# Fitting a minibinder to a DUF4102 domain-containing protein

The surface covered by the binder lay near the C-terminus of the target, a bacterial DUF4102 domain-containing protein. It comprised an exposed strand edge, an adjoining hydrophobic patch and one face of a helix.

Target sequence: MSMRISPLSETEIESALPCDIPIKMFDGAGLFLQIETSGRKLWRYKYRFEGKEKLLSFGKYPDVSLSDARLMRAEARFLLDKEIDPSSARKKETLIHGATEVKPSVRVVMDGTIEIWKGRSVLRFTQEEATFVNKLLNKLL

Starting binder sequence: SEEMRKLLRSISVIFTFVENNLERLKALESEAERKEFVEEARQALAKNGLNPDDIEIEVVPPKQ

The two are predicted to dock like this:
Amino acid sequence: MSMRISPLSETEIESALPCDIPIKMFDGAGLFLQIETSGRKLWRYKYRFEGKEKLLSFGKYPDVSLSDARLMRAEARFLLDKEIDPSSARKKETLIHGATEVKPSVRVVMDGTIEIWKGRSVLRFTQEEATFVNKLLNKLL
Amino acid sequence: SEEMRKLLRSISVIFTFVENNLERLKALESEAERKEFVEEARQALAKNGLNPDDIEIEVVPPKQ
């Protein structure tokens, strides 16, 4: 017996009502929305790391949209492909920002390194790399 | 999307600002100076028609 999981839609999420027990609505590939008895809708990501099953919270719907949650899943899978535990990166990010919503941020290091943060994803650029990327951006924009 | 385009424009403005002020960035000595640098970067965003509140900016010392 196998279960096929259809991707979620915003309509399904918005129409979902709480029950007497917490329920889960699956988007597939480990991402699901947990609806608490209180009516809170919480994004969860289930994955395996080093043989252990782990669970990561991505935040509360609608503050974290369906598209945001899917991006966070992609970011987590990218880290997993590099054998990095997403829970470790998320913990540091949460402590640094101290917020429930993740806004894009730029961290400028005084040595000239520039970090672009979006959620748990970070890109680090030397000044040389930033200059190159900026030339590309200027042509595209 | 328009949101993505605005984000990329913001990144471009910040990259240009840092490139043009690299020597001053390396010479910052205090939290007050770092905050002033951030405010100037936010002003560069505003000057280019972008909303500085759409992106967080901070300046940090190198890691040890």
């Amino acid at each position: 017996m196998s279960m096929r999981i259809s991707p979620l839609s915003e309509t399904e999420i918005e129409s979902a009502l709480p029950c007497d027990i917490p329920i889960k609505m699956f988007d597939g590939a480990g991402l699901f929305l947990q609806i608490e008895t209180s009516g809170r809708k919480l994004w969860r990501y289930k994955y395996r790391f080093e043989g252990k099953e782990k669970l990561l919270s991505f935040g509360k719907y609608p503050d974290v949209s369906l598209s945001d949650a899917r991006l966070m899943r992609a970011e987590a899978r990218f880290l997993l492909d590099k054998e990095i535990d997403p829970s470790s990166a998320r913990k540091k990010e949460t402590l640094i920002h101290g917020a429930t919503e993740v806004k894009p941020s730029v961290r400028v290091v005084m040595d000239g390194t520039i970090e672009i943060w979006k959620g748990r994803s970070v890109l680090r650029f030397t000044q040389e790399e930033a200059t190159f990327v900026n030339k590309l951006l200027n042509k595209l924009l | 999307s328009e949101e993505m385009r605005k984000l990329l424009r913001s990144i471009s403005v910040i990259f240009t600002f840092v490139e043009n002020n690299l020597e001053r960035l390396k010479a910052l000595e205090s939290e007050a100076e770092r905050k002033e640098f951030v405010e100037e970067a936010r002003q560069a965003l505003a000057k280019n028609g972008l909303n500085p509140d759409d992106i967080e900016i901070e300046v940090v010392p190198p890691k040890q």

The first helix of the 64-residue binder lay across the patch and the target helix, while binder residues 56, 58 and 60 formed backbone hydrogen bonds with the strand edge. Below, all substitutions belong to the binder, and all residues numbered above 64 to the target. Structures and effects on binding were both computed, not measured.

## 1. L7R+K26E

Bearing L7R+K26E, the binder was predicted to bind less strongly. Arg7 still lay against target Pro104, and Glu26, like the lysine, only grazed Met110 and Asp111. The contacts did not explain the loss. The starting design remained the parent sequence, which was replaced only when a variant improved on it.

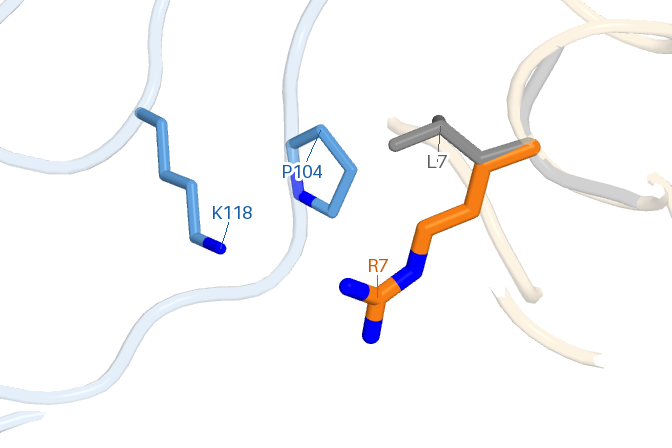
L7R beside target Pro104 and Lys118, with the old side chain gray, the new one orange and target residues blue. In every panel, a dashed line is a polar contact in that particular model; the description keeps to bonds found in a majority of the models.

## 2. E56D

E56D probably made no difference to modelled binding. The shorter acid kept the salt bridge to target Lys103, the contact with Ser105 and the backbone hydrogen bonds to Pro104 and Val106.

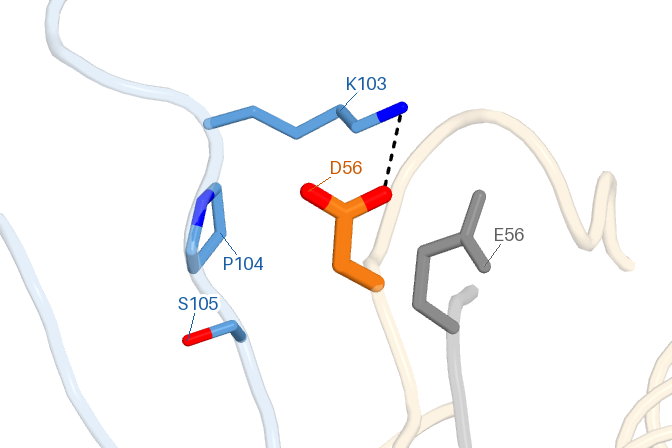
E56D beside target Lys103, Pro104 and Ser105.

## 3. I14T+L25F+E56W

Under I14T+L25F+E56W, interaction was predicted to be strongly disfavoured. Binder Ile14 had rested on target Val106, Leu25 had covered Val108 and Met110, and Glu56 had paired with Lys103. The variant could not be placed reliably, so the damage could not be traced to any one substitution.

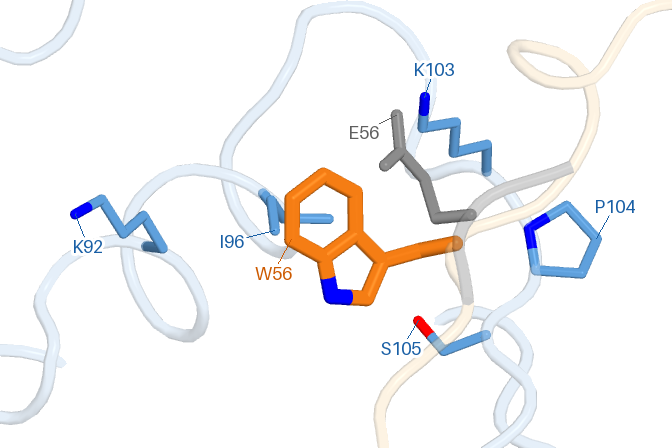
E56W with target Lys92, Ile96, Lys103, Pro104 and Ser105.

## 4. L25I+D53Y+V59L

L25I+D53Y+V59L brought predicted binding down relative to the parent sequence. Ile25 kept target Met110 but lost Val108, Leu59 settled against both, and Tyr53 retained the backbone hydrogen bond to Lys103. Beta-branched isoleucine may have fitted the helix less well, although it was not tested alone.

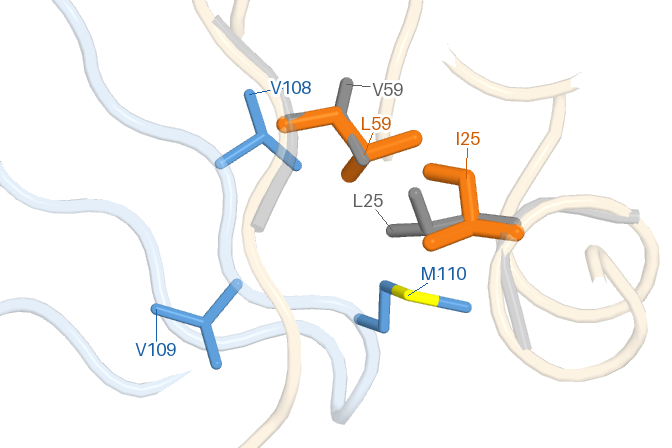
L25I and V59L near target Val108, Val109 and Met110, with the old binder superimposed on the new pose.

## 5. F15L

With F15L in place, predicted binding stayed about level. Phe15 had reached target Ile114, Ile116, Phe125, Ala130, Val133 and Asn134, whereas leucine met only Ile114 and Asn134. The ring's wider reach was apparently dispensable, but without a gain the parent sequence kept Phe15.

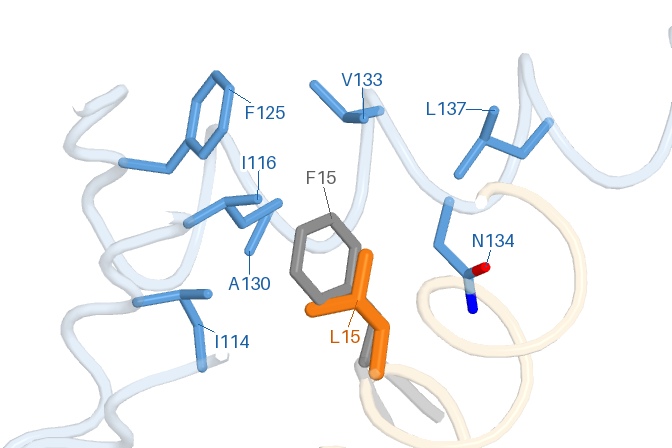
F15L among target Ile114, Ile116, Phe125, Ala130, Val133, Asn134 and Leu137.

## 6. F15Y+V60D+P62M

Carrying F15Y+V60D+P62M, the binder was expected to bind far less strongly, and no dependable complex emerged. Phe15 had occupied a largely nonpolar site, Val60 had lain against target Arg107 and Val109, and Pro62 against Asp111. Added polarity at 15 or 60 was a plausible cause.

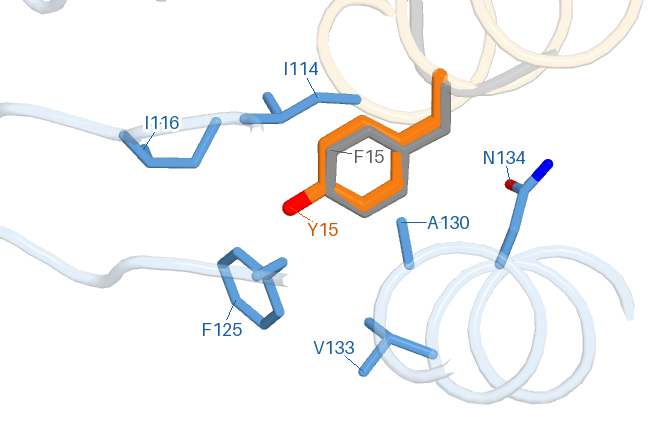
F15Y near target Ile114, Phe125 and Asn134, with the variant superimposed on the earlier design's pose.

## 7. E19R+E29R+E58F

E19R+E29R+E58F was a probable improvement in computed binding. Phe58 gave up the salt bridge to target Arg107 but lay against that residue and Ser105, with strand pairing intact. An aromatic ring can cover an arginine side chain favourably, which may have helped. Arg19 only skimmed the target and Arg29 made no lasting contact, yet all three substitutions made the binder less negative, so the credit could not be divided. This variant became the parent sequence.

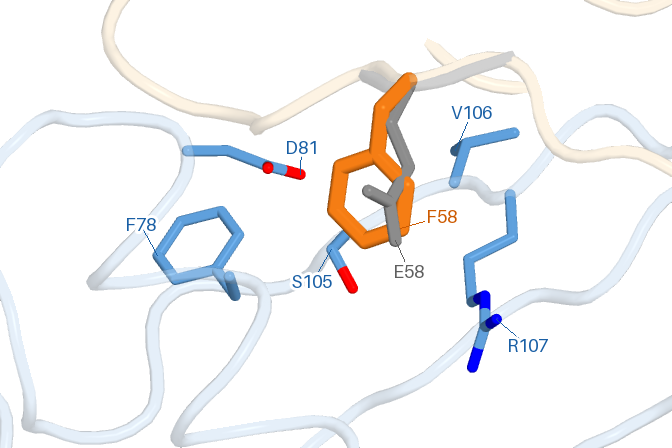
E58F near target Phe78, Asp81, Ser105 and Arg107, with the old binder superimposed on the new pose.

## 8. L25Y+L28V+R34A

Under L25Y+L28V+R34A, the modelled interaction was heavily disfavoured. Tyr25 added hydrogen bonds to the target backbone from Val108 to Met110, Val28 remained marginal, and Ala34 lost the arginine's contact with Met110. The new bonds were evidently not enough, perhaps because the bulky tyrosine disturbed the fit beside the paired strands.

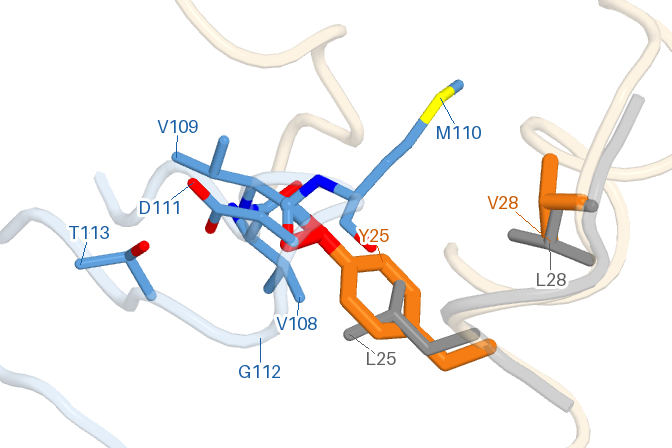
L25Y and L28V along target Val108 to Thr113, with the old binder superimposed on the new pose.

## 9. V18S+D53S

V18S+D53S lowered predicted binding against the parent sequence. Ser18 traded hydrophobic contact with target Val108 and Ile114 for a hydrogen bond to Gln127, while Ser53 kept the backbone bond to Lys103. Uncovering the nonpolar patch seemed the likelier cost.

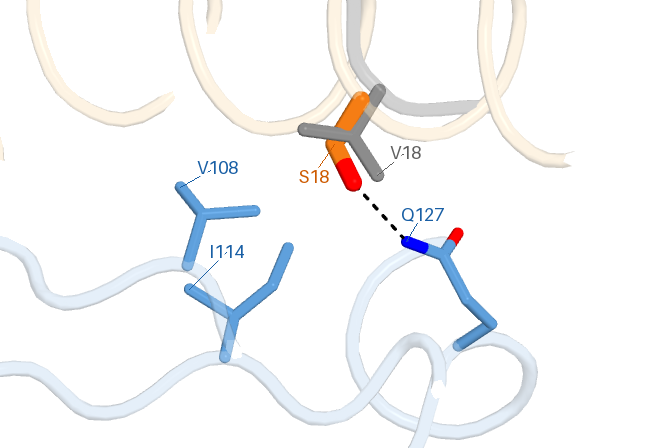
V18S with target Val108, Ile114 and Gln127.

## 10. V38A+K63P

With V38A+K63P in place, predicted binding rose. Position 38 had no persistent target contact before or after, and Pro63 just brushed target Val109. Elsewhere, binder Glu56 exchanged its Lys103 salt bridge for a hydrogen bond to Ser105, and Val59 eased away from Met110. Proline may have stiffened the tail, but the contacts offered no clear explanation. Both substitutions were carried forward.

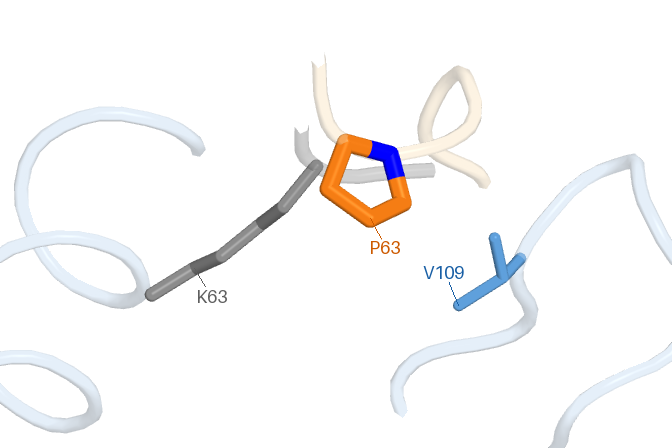
K63P beside target Val109, with the old binder superimposed on the new pose.

## 11. L8I+I57L+V59Y

Bearing L8I+I57L+V59Y, the binder was predicted to bind much more weakly. Ile8 retained target Leu137 and Leu141, while Leu57 and Tyr59 drew closer to Val106 and Val108, respectively. However, binder Leu7, Ser12 and Ile14 lost their respective contacts with Lys118, Leu137 and Val106, suggesting that the helix had been unseated.

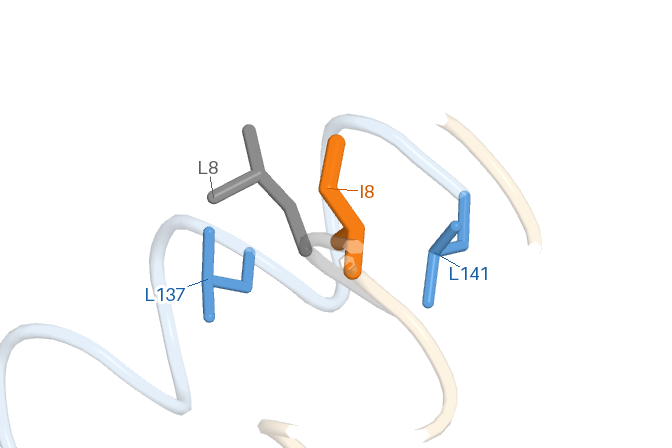
L8I beside target Leu137 and Leu141.

## 12. F15Y

F15Y alone was a probable, and large, impairment of modelled binding, leaving no trustworthy pose. Phe15 had sat among target Ile114, Phe125, Ala130, Val133 and Asn134, where an added hydroxyl presumably lacked room or a hydrogen-bonding partner. This substitution could also have accounted for variant 6.

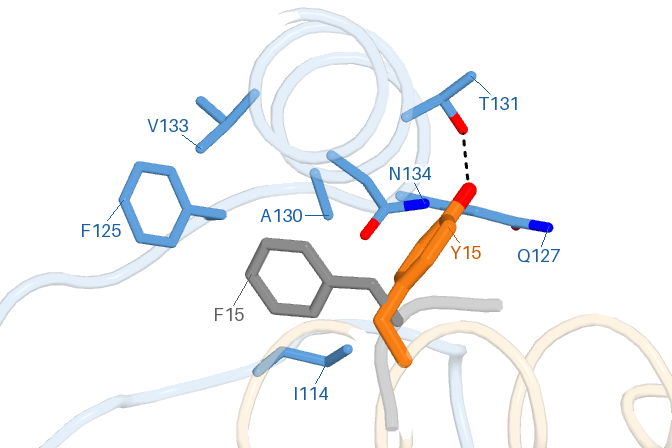
F15Y among target Ile114, Phe125, Ala130, Val133 and Asn134.

## 13. R34P+P61Q

Under R34P+P61Q, the computed interaction was essentially unaffected. Pro34 largely withdrew from target Met110 as Gln61 moved onto it, and binder Lys26 and Pro62 gained contacts with Asp111 and Val109, respectively. These exchanges may have cancelled, and they made the loss of Arg34 a less likely explanation for variant 8.

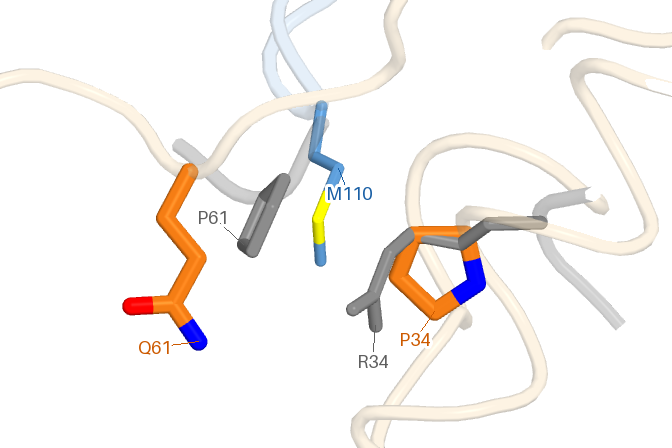
P61Q and R34P around target Met110.

## 14. D54G+E56D+F58E

D54G+E56D+F58E left predicted binding below that of the parent sequence. Gly54 stayed peripheral. Asp56 formed a salt bridge with target Lys103, whereas Glu56 in this parent sequence had reached Lys82. Glu58 kept the strand pairing but lost the ring's contact with Lys82, so release of that lysine was a possible cause.

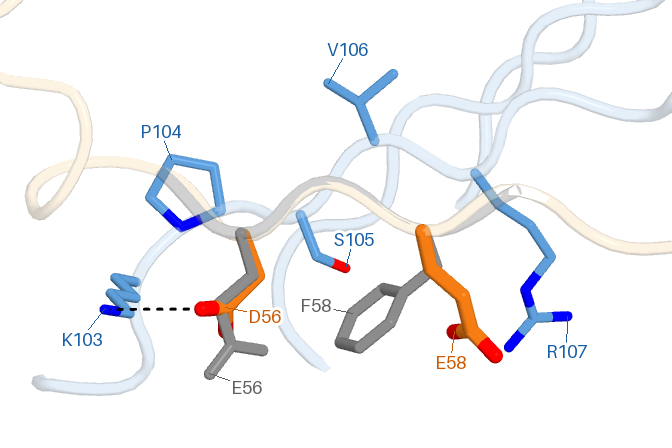
E56D and F58E along target Lys103 to Arg107, with the old binder superimposed on the new pose.

## 15. K26R+E56D+F58E

With K26R+E56D+F58E in place, predicted binding fell. Arg26 gained a hydrogen bond to the backbone of target Asp111, but positions 56 and 58 again let go of Lys82. Since E56D had been neutral in an earlier background, suspicion fell mainly on F58E.

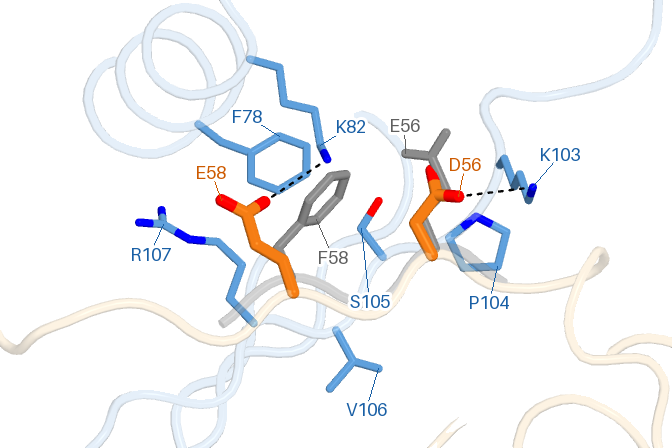
E56D and F58E with target Phe78, Lys82 and Lys103 to Arg107.

## 16. I14M+I55R

Carrying I14M+I55R, the binder was expected to bind far less strongly. Both isoleucines had pressed against target Val106, and Ile55 also against Pro104, whereas their replacements made only glancing contacts. Binder Ile11 also shifted from Ile116 to Leu137. Long, flexible side chains, one of them charged, probably disrupted a compact hydrophobic cluster.

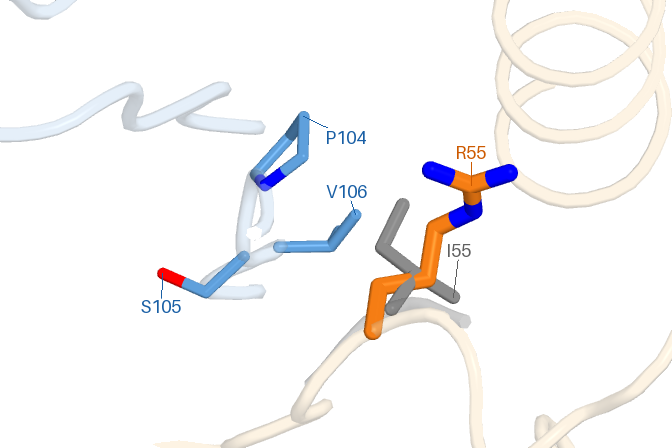
I55R near target Pro104, Ser105 and Val106, with the old binder superimposed on the new pose.

## 17. I55V+E56S

I55V+E56S was probably neutral for modelled binding. Val55 drew back from target Val106 but stayed nonpolar. Ser56 lost the Lys82 salt bridge while keeping the backbone bonds to Pro104 and Val106, suggesting that strand pairing mattered more than charge here.

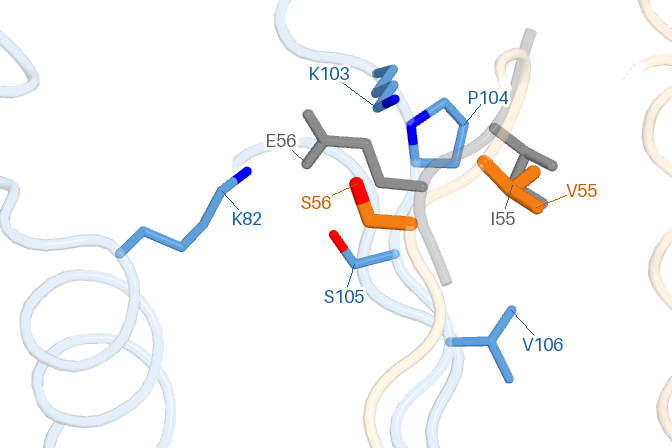
E56S and I55V with target Lys82 and Lys103 to Val106.

## 18. F15L

Under F15L, now in the updated parent sequence, interaction was predicted to be favoured. Leu15 again kept only target Ile114 and Asn134 of the ring's partners. This time binder Phe58 gained Asp81 and Ser105, and Glu56 recovered its Lys103 salt bridge while losing its hydrogen bond to Ser105. The smaller residue may have let the binder settle in a way that benefited Phe58, which variant 5 had lacked. Leu15 was carried forward.

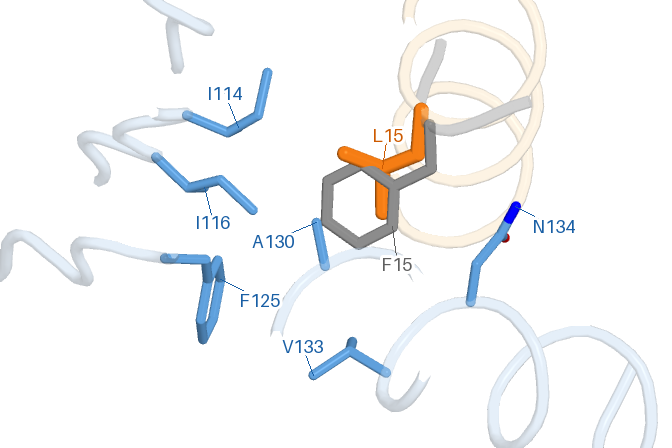
F15L among target Ile114, Ile116, Phe125, Ala130, Val133 and Asn134.

## 19. L15F+F58E

L15F+F58E sent predicted binding far below that of the parent sequence. Phe15 regained its broad contacts, but Glu58 kept only its backbone bonds, losing target Asp81, Lys82, Ser105 and Arg107. The drop seemed larger than reversing F15L alone would explain, again pointing to the value of Phe58.

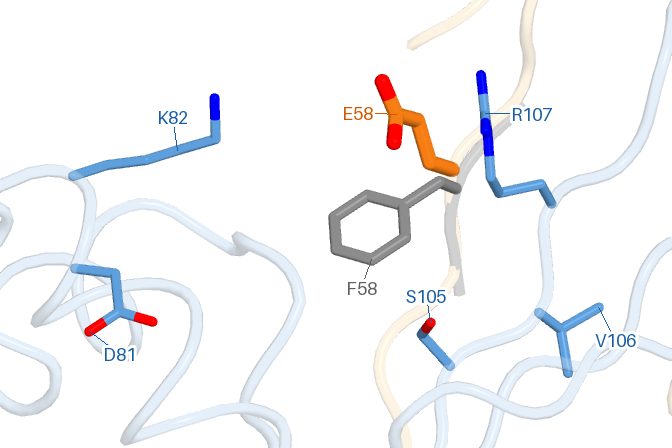
F58E with target Asp81, Lys82, Ser105, Val106 and Arg107.

## What the target wanted from a binder

The best design was variant 18, which carried F15L+E19R+E29R+V38A+E58F+K63P and was predicted to bind far better than the starting design.

Final binder sequence: SEEMRKLLRSISVILTFVRNNLERLKALRSEAERKEFAEEARQALAKNGLNPDDIEIFVVPPPQ

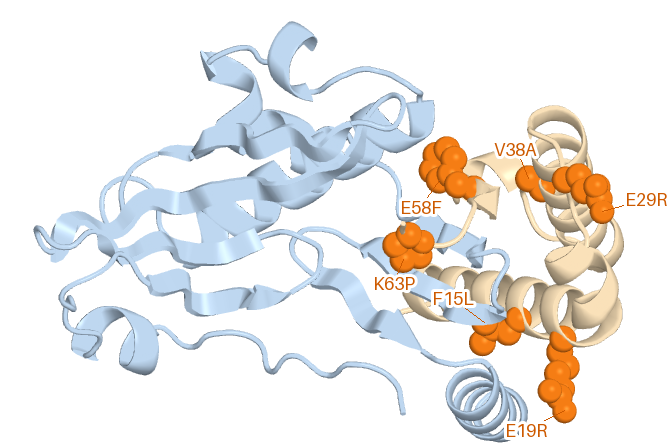
The whole final complex, with the target pale blue, the binder pale orange and the side chains that differ from the start as orange spheres.

The predictions favoured a binder strand paired through positions 56, 58 and 60 with the target edge from Pro104 to Met110. Position 56 tolerated smaller polar residues, while designs with phenylalanine at 58, lying against target Asp81, Lys82, Ser105 and Arg107 in the final model, outperformed their counterparts with glutamate.

On the binder helix, they favoured aliphatic side chains: Ile14 over target Val106, Val18 over Val108 and Ile114, Leu25 over Val108 and Met110 and, once the other substitutions were present, Leu15 against Ile114. Binder Ser12 and Thr16 supplied hydrogen bonds to target Asn134, although neither was varied.

The clearest thing to avoid was tyrosine at 15. Combined substitutions also argued, less directly, against polar residues at 14 and 18, aromatic rings at 25 and 59, and charges at 55 and 60. Across the series, an added hydrogen bond did not guarantee better predicted binding, and a substitution that was neutral in one parent sequence could help in another.